# Shaping a minibinder against Insulin Chain A

The target, listed as Insulin Chain A, Insulin Chain, HORMONE.18A: MTREEVHKLAEAYFVRIGDGHENGVHRPDRKQPDMERVDRDLRRMINRENKNGGCIICGDTGYYRPIPSDPIDTLEYKTYRKMEDSRVHDIIIKNHMMDMAFENRRREAGYAAQIRDKREAAGAERVPEGGAEFPAGAQLRQ

The starting binder: NPIIDRIIDEFDRQLDRLIELLRRLGLAAAADDDDDEDFDPARYQGTPIAALLRYFRRRVRAAQ

Folding the sequences together gives this model.
Amino acid sequence: MTREEVHKLAEAYFVRIGDGHENGVHRPDRKQPDMERVDRDLRRMINRENKNGGCIICGDTGYYRPIPSDPIDTLEYKTYRKMEDSRVHDIIIKNHMMDMAFENRRREAGYAAQIRDKREAAGAERVPEGGAEFPAGAQLRQ
Amino acid sequence: NPIIDRIIDEFDRQLDRLIELLRRLGLAAAADDDDDEDFDPARYQGTPIAALLRYFRRRVRAAQ
Repeated sequence: MTREEVHKLAEAYFVRIGDGHENGVHRPDRKQPDMERVDRDLRRMINRENKNGGCIICGDTGYYRPIPSDPIDTLEYKTYRKMEDSRVHDIIIKNHMMDMAFENRRREAGYAAQIRDKREAAGAERVPEGGAEFPAGAQLRQ
Repeated sequence: NPIIDRIIDEFDRQLDRLIELLRRLGLAAAADDDDDEDFDPARYQGTPIAALLRYFRRRVRAAQ
């Protein structure tokens, strides 16, 4: 299928997405390469709508707009949201661990620089301290 | 319906607990969904989450 044909078919699926799990649109068959591309475009349309005031999930009946007063729709919506929240939590933990590693590398580099500076000062005869003492105290804070 | 509201509240608590347990055991399915794939119902198929959802669907339908 061409890119235009894939997009038009994805739009045809998207416009059929109804209210309530009884009006779900079954996903395109992802085992077929062309239909996998259709499902990808469809999910992008859904994500765009969900970022702009929409609320579309996928449950047992396919894609649908959950009705808040329907208790089955409520169970399925809660499942989706908590799974998404778990995914966000994993990303937050990963980013935090990366920050810790980065700061450790920064501290190691600062320590190595301090050791080098002490060796240079000890190898050179002592020179009276100049104006550099004040700028160090006012320099960049991070 | 207050009975259904209680069933939904119980599901909410049990689902939170189950997700936390699966995360601690390294069994939470978060792997395949990079970038443009933030919406995939297959995440919970074949997991205890799907079994919990089926059980609570039955409880809700029985109370309707």

The site is mostly helical. The binder's two helices lie against the target's Pro71, Ile72, Leu75, Lys82 and Met83, while its long, acidic loop reaches the target's Arg27, Arg30 and Arg43. Every structure and every shift in binding we discuss is computed, not measured.

## Ala29→Pro + Phe39→Tyr + Ile49→Leu + Val60→Leu

Predicted binding improves. Ala29 only grazes the target's Met83, whereas proline packs on Met83, Ser86 and Arg87. Tyr39 keeps the contact with the target's Tyr80, adds Thr79 and Met83, and makes a backbone hydrogen bond with Glu84. Both leucines keep their predecessors' partners. A snugger loop may explain the gain, though no change is isolated. All four carry forward.

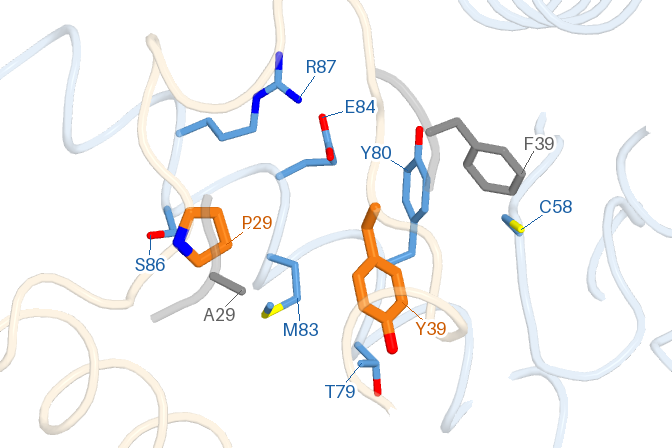
Phe39→Tyr and Ala29→Pro near target Tyr80, Met83 and Ser86, with the old binder laid onto the new pose: old side chains gray, new orange, target blue. Throughout, dashed lines are the polar contacts of just the one model drawn; the discussion ignores those that don't recur across predictions.

## Asp34→Lys + Glu37→Val + Leu49→Phe + Arg61→Lys

This candidate has weaker predicted binding than the best design so far. Glu37 forms salt bridges with the target's Arg27, Arg30 and Arg43; uncharged valine loses them, a likely cost. Phe49 still meets the target's Met83, and both lysines make only glancing contact.

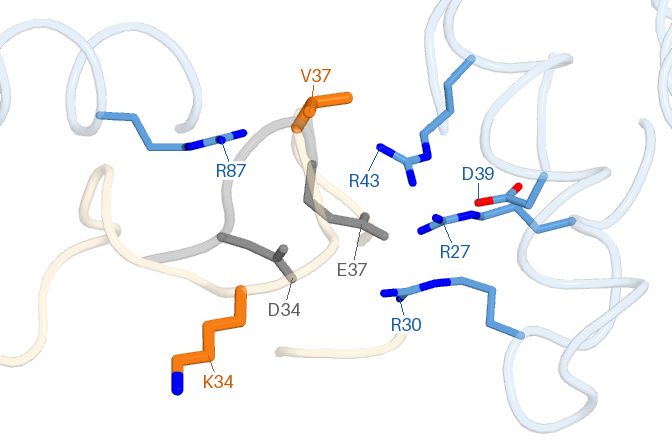
Glu37→Val and Asp34→Lys beside target Arg27, Arg30, Arg43 and Arg87.

## Leu15→Gly + Glu37→Met + Tyr39→Gln + Tyr44→Leu

Predicted binding is sharply reduced. Glycine gives up Leu15's packing on the target's Thr79 and Lys82, and methionine abandons Glu37's salt bridges. Gln39 finds new hydrogen bonds but leaves the target's Thr79 and Met83, both of which Leu44 touches. Several losses probably add up.

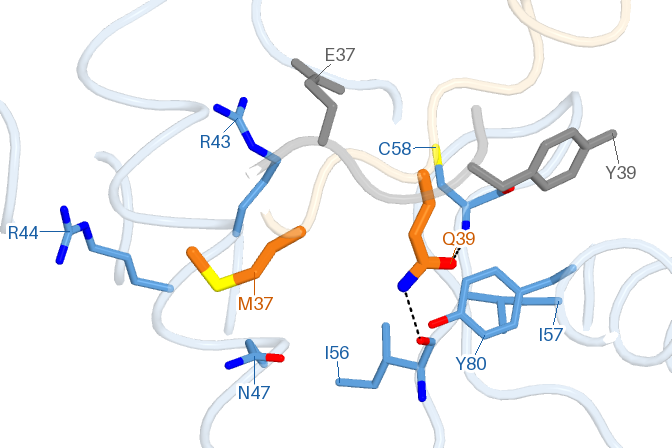
Tyr39→Gln and Glu37→Met among target Arg44, Asn47, Ile56, Cys58 and Tyr80.

## Phe11→Leu + Ala31→Lys + Pro41→Val + Phe56→Val

Here predicted binding is much weaker, with no reliable pose to inspect. In the best design so far, Phe11 rests on the target's Leu75, Ala31 on Ile91, and Pro41 on Cys58 and Gly59. Shrinking two aromatic side chains and removing a rigid proline may undermine the binder's shape.

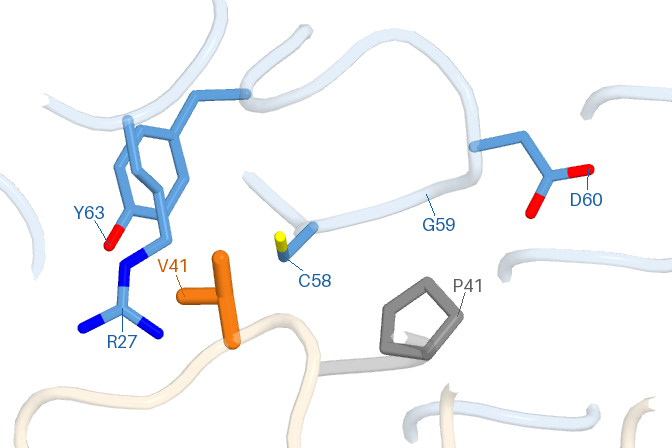
Pro41→Val near target Cys58 and Gly59, laid onto the earlier pose.

## Asp12→Phe + Asp38→Thr + Leu53→Ile + Phe56→Leu

The result is a large drop in predicted binding and an uncertain pose. Phenylalanine cannot replace Asp12's salt bridges with the target's Lys78 and Lys82. Also altered are Asp38, which hydrogen-bonds to the target's Tyr80, and Leu53, which packs on its Leu75 and Thr79. Phe56 hardly reaches the target, so its role may be internal.

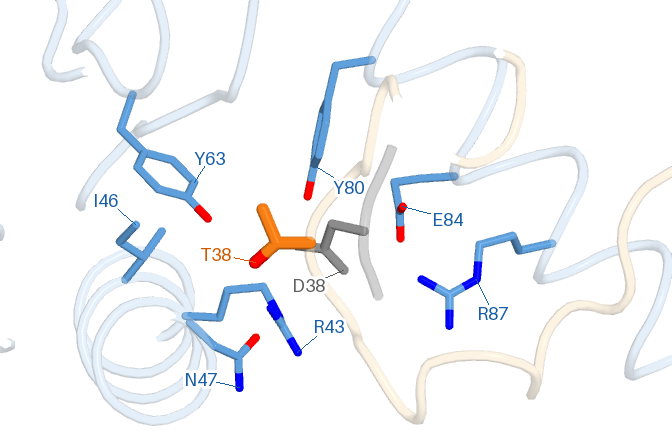
Asp38→Thr near target Arg43, Tyr80 and Glu84.

## Asp12→Glu

Predicted binding is essentially unchanged. Glutamate keeps the salt bridges to the target's Lys78 and Lys82 and adds packing on both. Either acid seems to serve, and Asp12 stays for now.

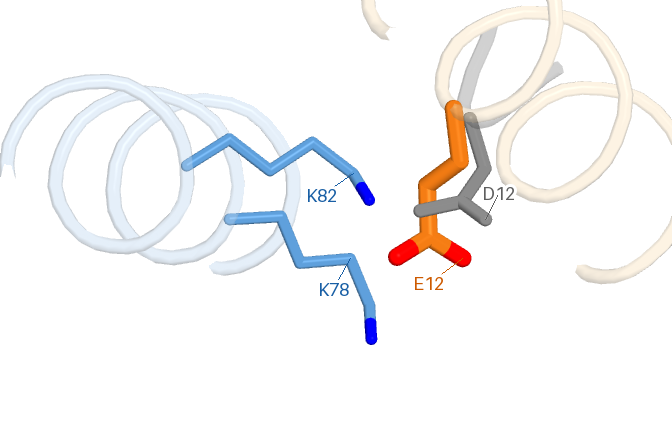
Asp12→Glu with target Lys78 and Lys82.

## Ile4→Leu + Arg23→Lys + Ala30→Gly + Arg57→Phe

These changes reduce predicted binding. Phe57 packs on the target's Ile72, Leu75 and Glu76 but forfeits arginine's salt bridges to Asp60 and Glu76, perhaps a poor trade. Lys23 and Gly30 loosen contact with the target's His89 and Asp90, respectively, while Leu4 keeps its Pro71.

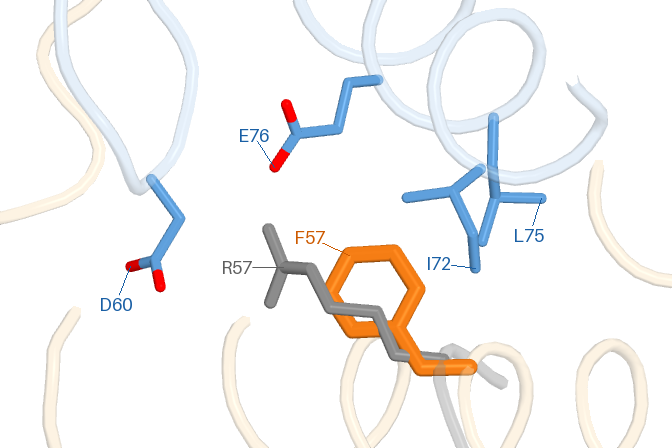
Arg57→Phe beside target Asp60, Ile72, Leu75 and Glu76.

## Asp16→Ser + Asp34→Gly + Leu60→Glu + Gln64→Thr

Predicted binding falls steeply, and no dependable pose emerges. Leu60 normally covers the target's Pro71, Ile72 and Leu75, a nonpolar patch where a charge is probably unwelcome. Serine also removes the acid that pairs with the target's Lys82.

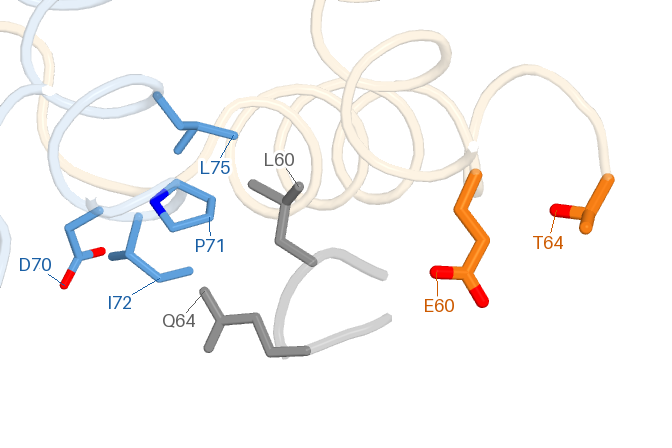
Leu60→Glu and Gln64→Thr near target Pro71, Ile72 and Leu75, laid onto the earlier pose.

## Asp38→Pro

We see about the same predicted binding. Proline loses the hydrogen bond to the target's Tyr80, but packs on Arg43 and Tyr80 and takes a negative charge away from Glu84. These effects may cancel. The change is set aside.

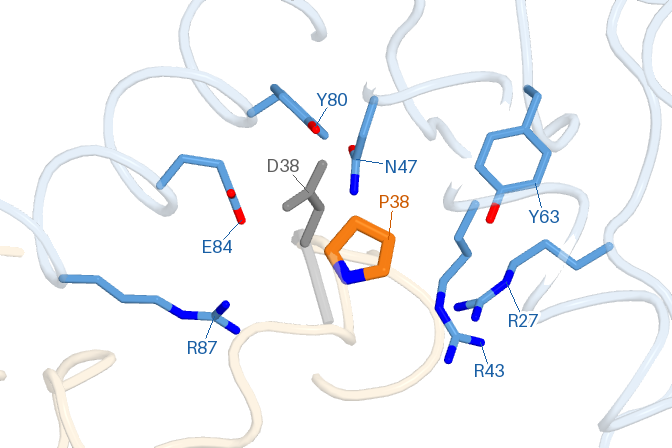
Asp38→Pro near target Arg43, Tyr80 and Glu84.

## Leu15→Asp + Arg23→Lys + Ala30→Ser + Leu49→Ala

Predicted binding is far weaker, and the binder cannot be placed with confidence. Leu15 packs on the target's Thr79 and Lys82, and Leu49 on its Met83. Replacing them with a short acid and a methyl group plausibly strips the interface of nonpolar support.

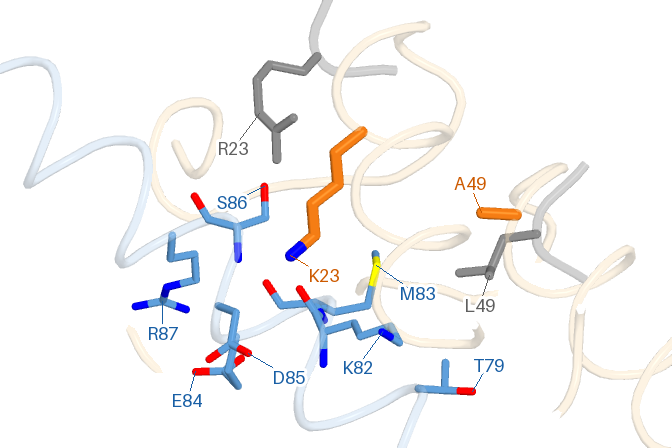
Arg23→Lys and Leu49→Ala near target Met83 and Ser86, laid onto the earlier pose.

## Ala28→Val + Asp34→Thr + Glu37→Leu + Leu49→Tyr

This combination greatly reduces predicted binding and leaves the pose unresolved. Position 37 again loses the charge that complements the target's arginines, and tyrosine may be too bulky beside the target's Met83. Neither suspect is tested alone.

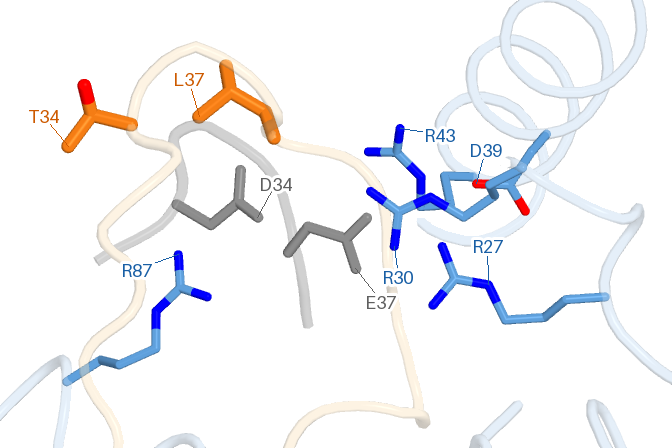
Glu37→Leu and Asp34→Thr near target Arg27, Arg30 and Arg43, laid onto the earlier pose.

## Phe11→Tyr + Ala28→Tyr + Ala30→Ile + Asp35→Tyr

Predicted binding weakens. Tyr11 keeps the target's Leu75 and adds a hydrogen bond to Thr79; Tyr28 reaches its Ser86, and Tyr35 its Ile91 and Lys94. However, Ile30 loses the target's Asp90, and the binder's Ile19 and Pro29 leave Met83. The new contacts may come at the expense of the existing fit.

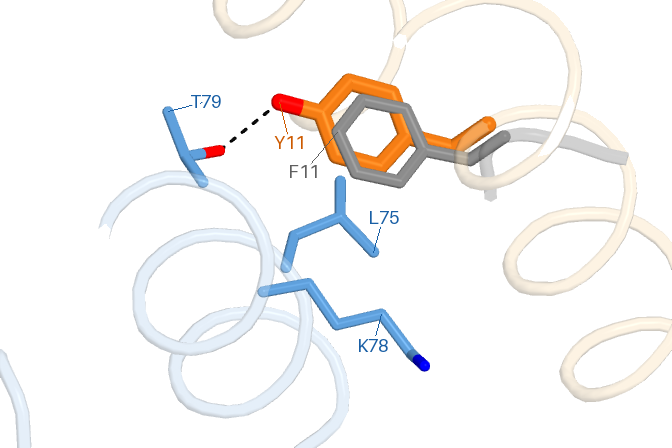
Phe11→Tyr beside target Leu75, Lys78 and Thr79.

## Asp32→Gly

Predicted binding holds level. Asp32 sits near a like charge, the target's Asp90, whereas glycine makes no lasting contact. Relieving that repulsion appears insufficient alone, so the best design so far stands.

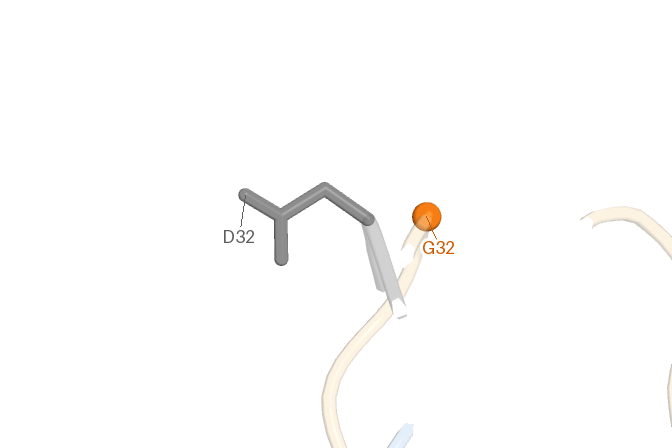
Asp32→Gly, with no target residue close enough to draw.

## Ile8→Leu + Asp12→Glu + Asp32→Gly + Asp38→Pro

Together, these give stronger predicted binding. Position 8 moves from the target's Pro71, Thr74 and Lys78 to Thr74 and Leu75. Glu12 packs on the target's Lys78 and Lys82, while Gly32 and Pro38 remove acids near its Asp90 and Glu84. Those three changes are each neutral alone, so the gain could come from Leu8 or from small effects combining. All four are kept.

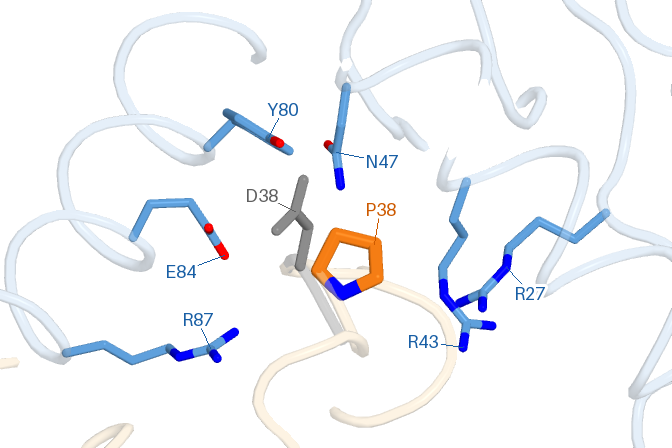
Asp38→Pro near target Arg43, Tyr80 and Glu84.

## Leu15→Gln + Ala30→Leu + Glu37→Ala + Pro41→Ala

Predicted binding is much reduced. Ala37 loses the salt bridges to the target's arginines, and Ala41 loses proline's packing on its Cys58 and Gly59. Gln15 hydrogen-bonds to the target's Thr79 and Leu30 finds its Met83 and Arg87, apparently without compensating.

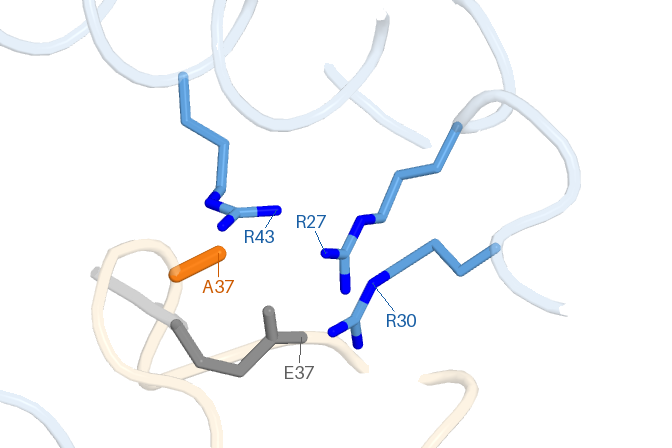
Glu37→Ala facing target Arg27, Arg30 and Arg43.

## Leu22→Met

This single change improves predicted binding and is carried forward. Leu22 has no persistent target contact, and the longer, more flexible methionine just brushes the target's Met83. So faint a contact does not really explain the gain.

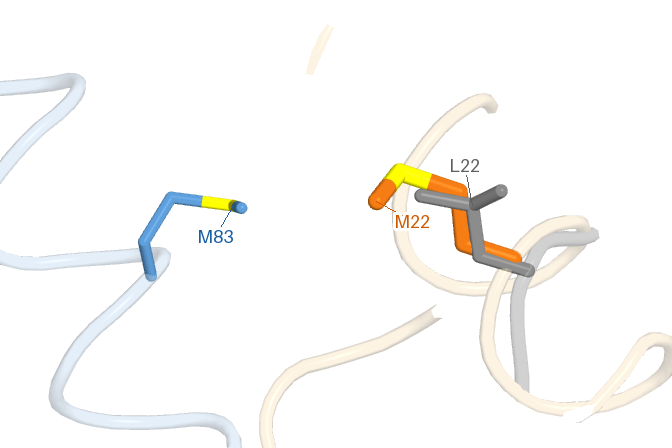
Leu22→Met with target Met83.

## Arg17→Ala

There is no appreciable shift in predicted binding. Neither side chain engages the target, which fits a position outside the interface. Arg17 stays.

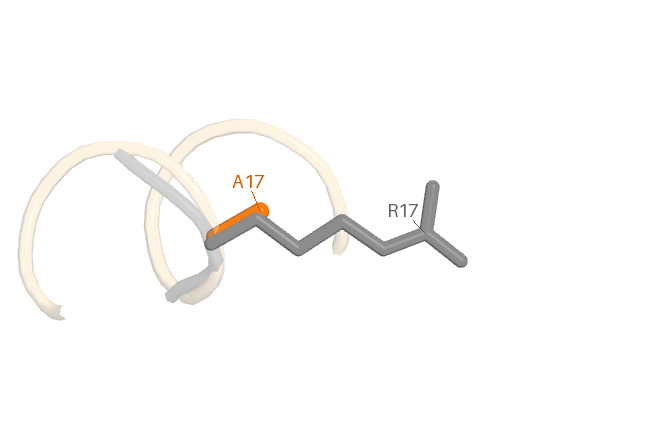
Arg17→Ala, with no target residue near enough to draw.

## What this target wants

The best design overall is the Leu22→Met candidate: NPIIDRILDEFERQLDRLIELMRRLGLAPAAGDDDDEPYDPARYQGTPLAALLRYFRRRLRAAQ

Its modelled interface is confident, and its predicted binding is much stronger than the starting binder's.

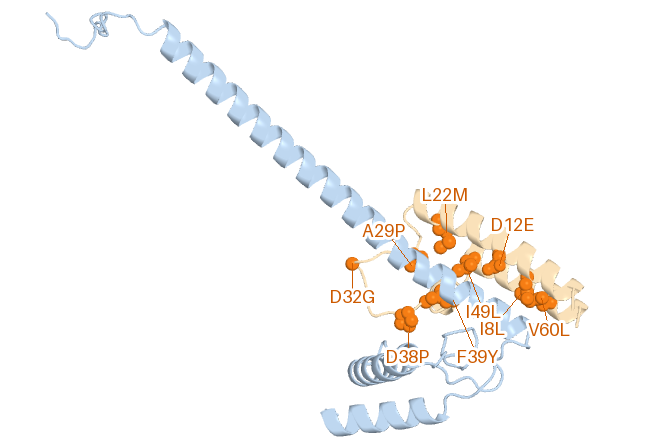
The final complex, target pale blue and binder pale orange, with side chains that differ from the start as orange spheres.

The predictions favor a nonpolar center. The binder's Leu8, Phe11, Leu53 and Leu60 surround the target's Leu75, and its Leu15 covers Thr79 and Lys82. The binder's Ile19, Pro29, Tyr39, Tyr44 and Leu49 gather around the target's Met83, with methionine preferred to leucine at nearby position 22. Its Pro41 fits against the target's Cys58 and Gly59.

Around that center, they favor complementary charges: acids at binder positions 12 and 16 for the target's Lys78 and Lys82, Glu37 for its arginine cluster, and Arg57 for its Asp60 and Glu76.

The changes to avoid appear to be neutralizing Glu37, making Leu15 tiny or polar, charging Leu60, shrinking Phe56 and replacing Pro41. Each is seen only alongside other changes, so these cautions remain inferences.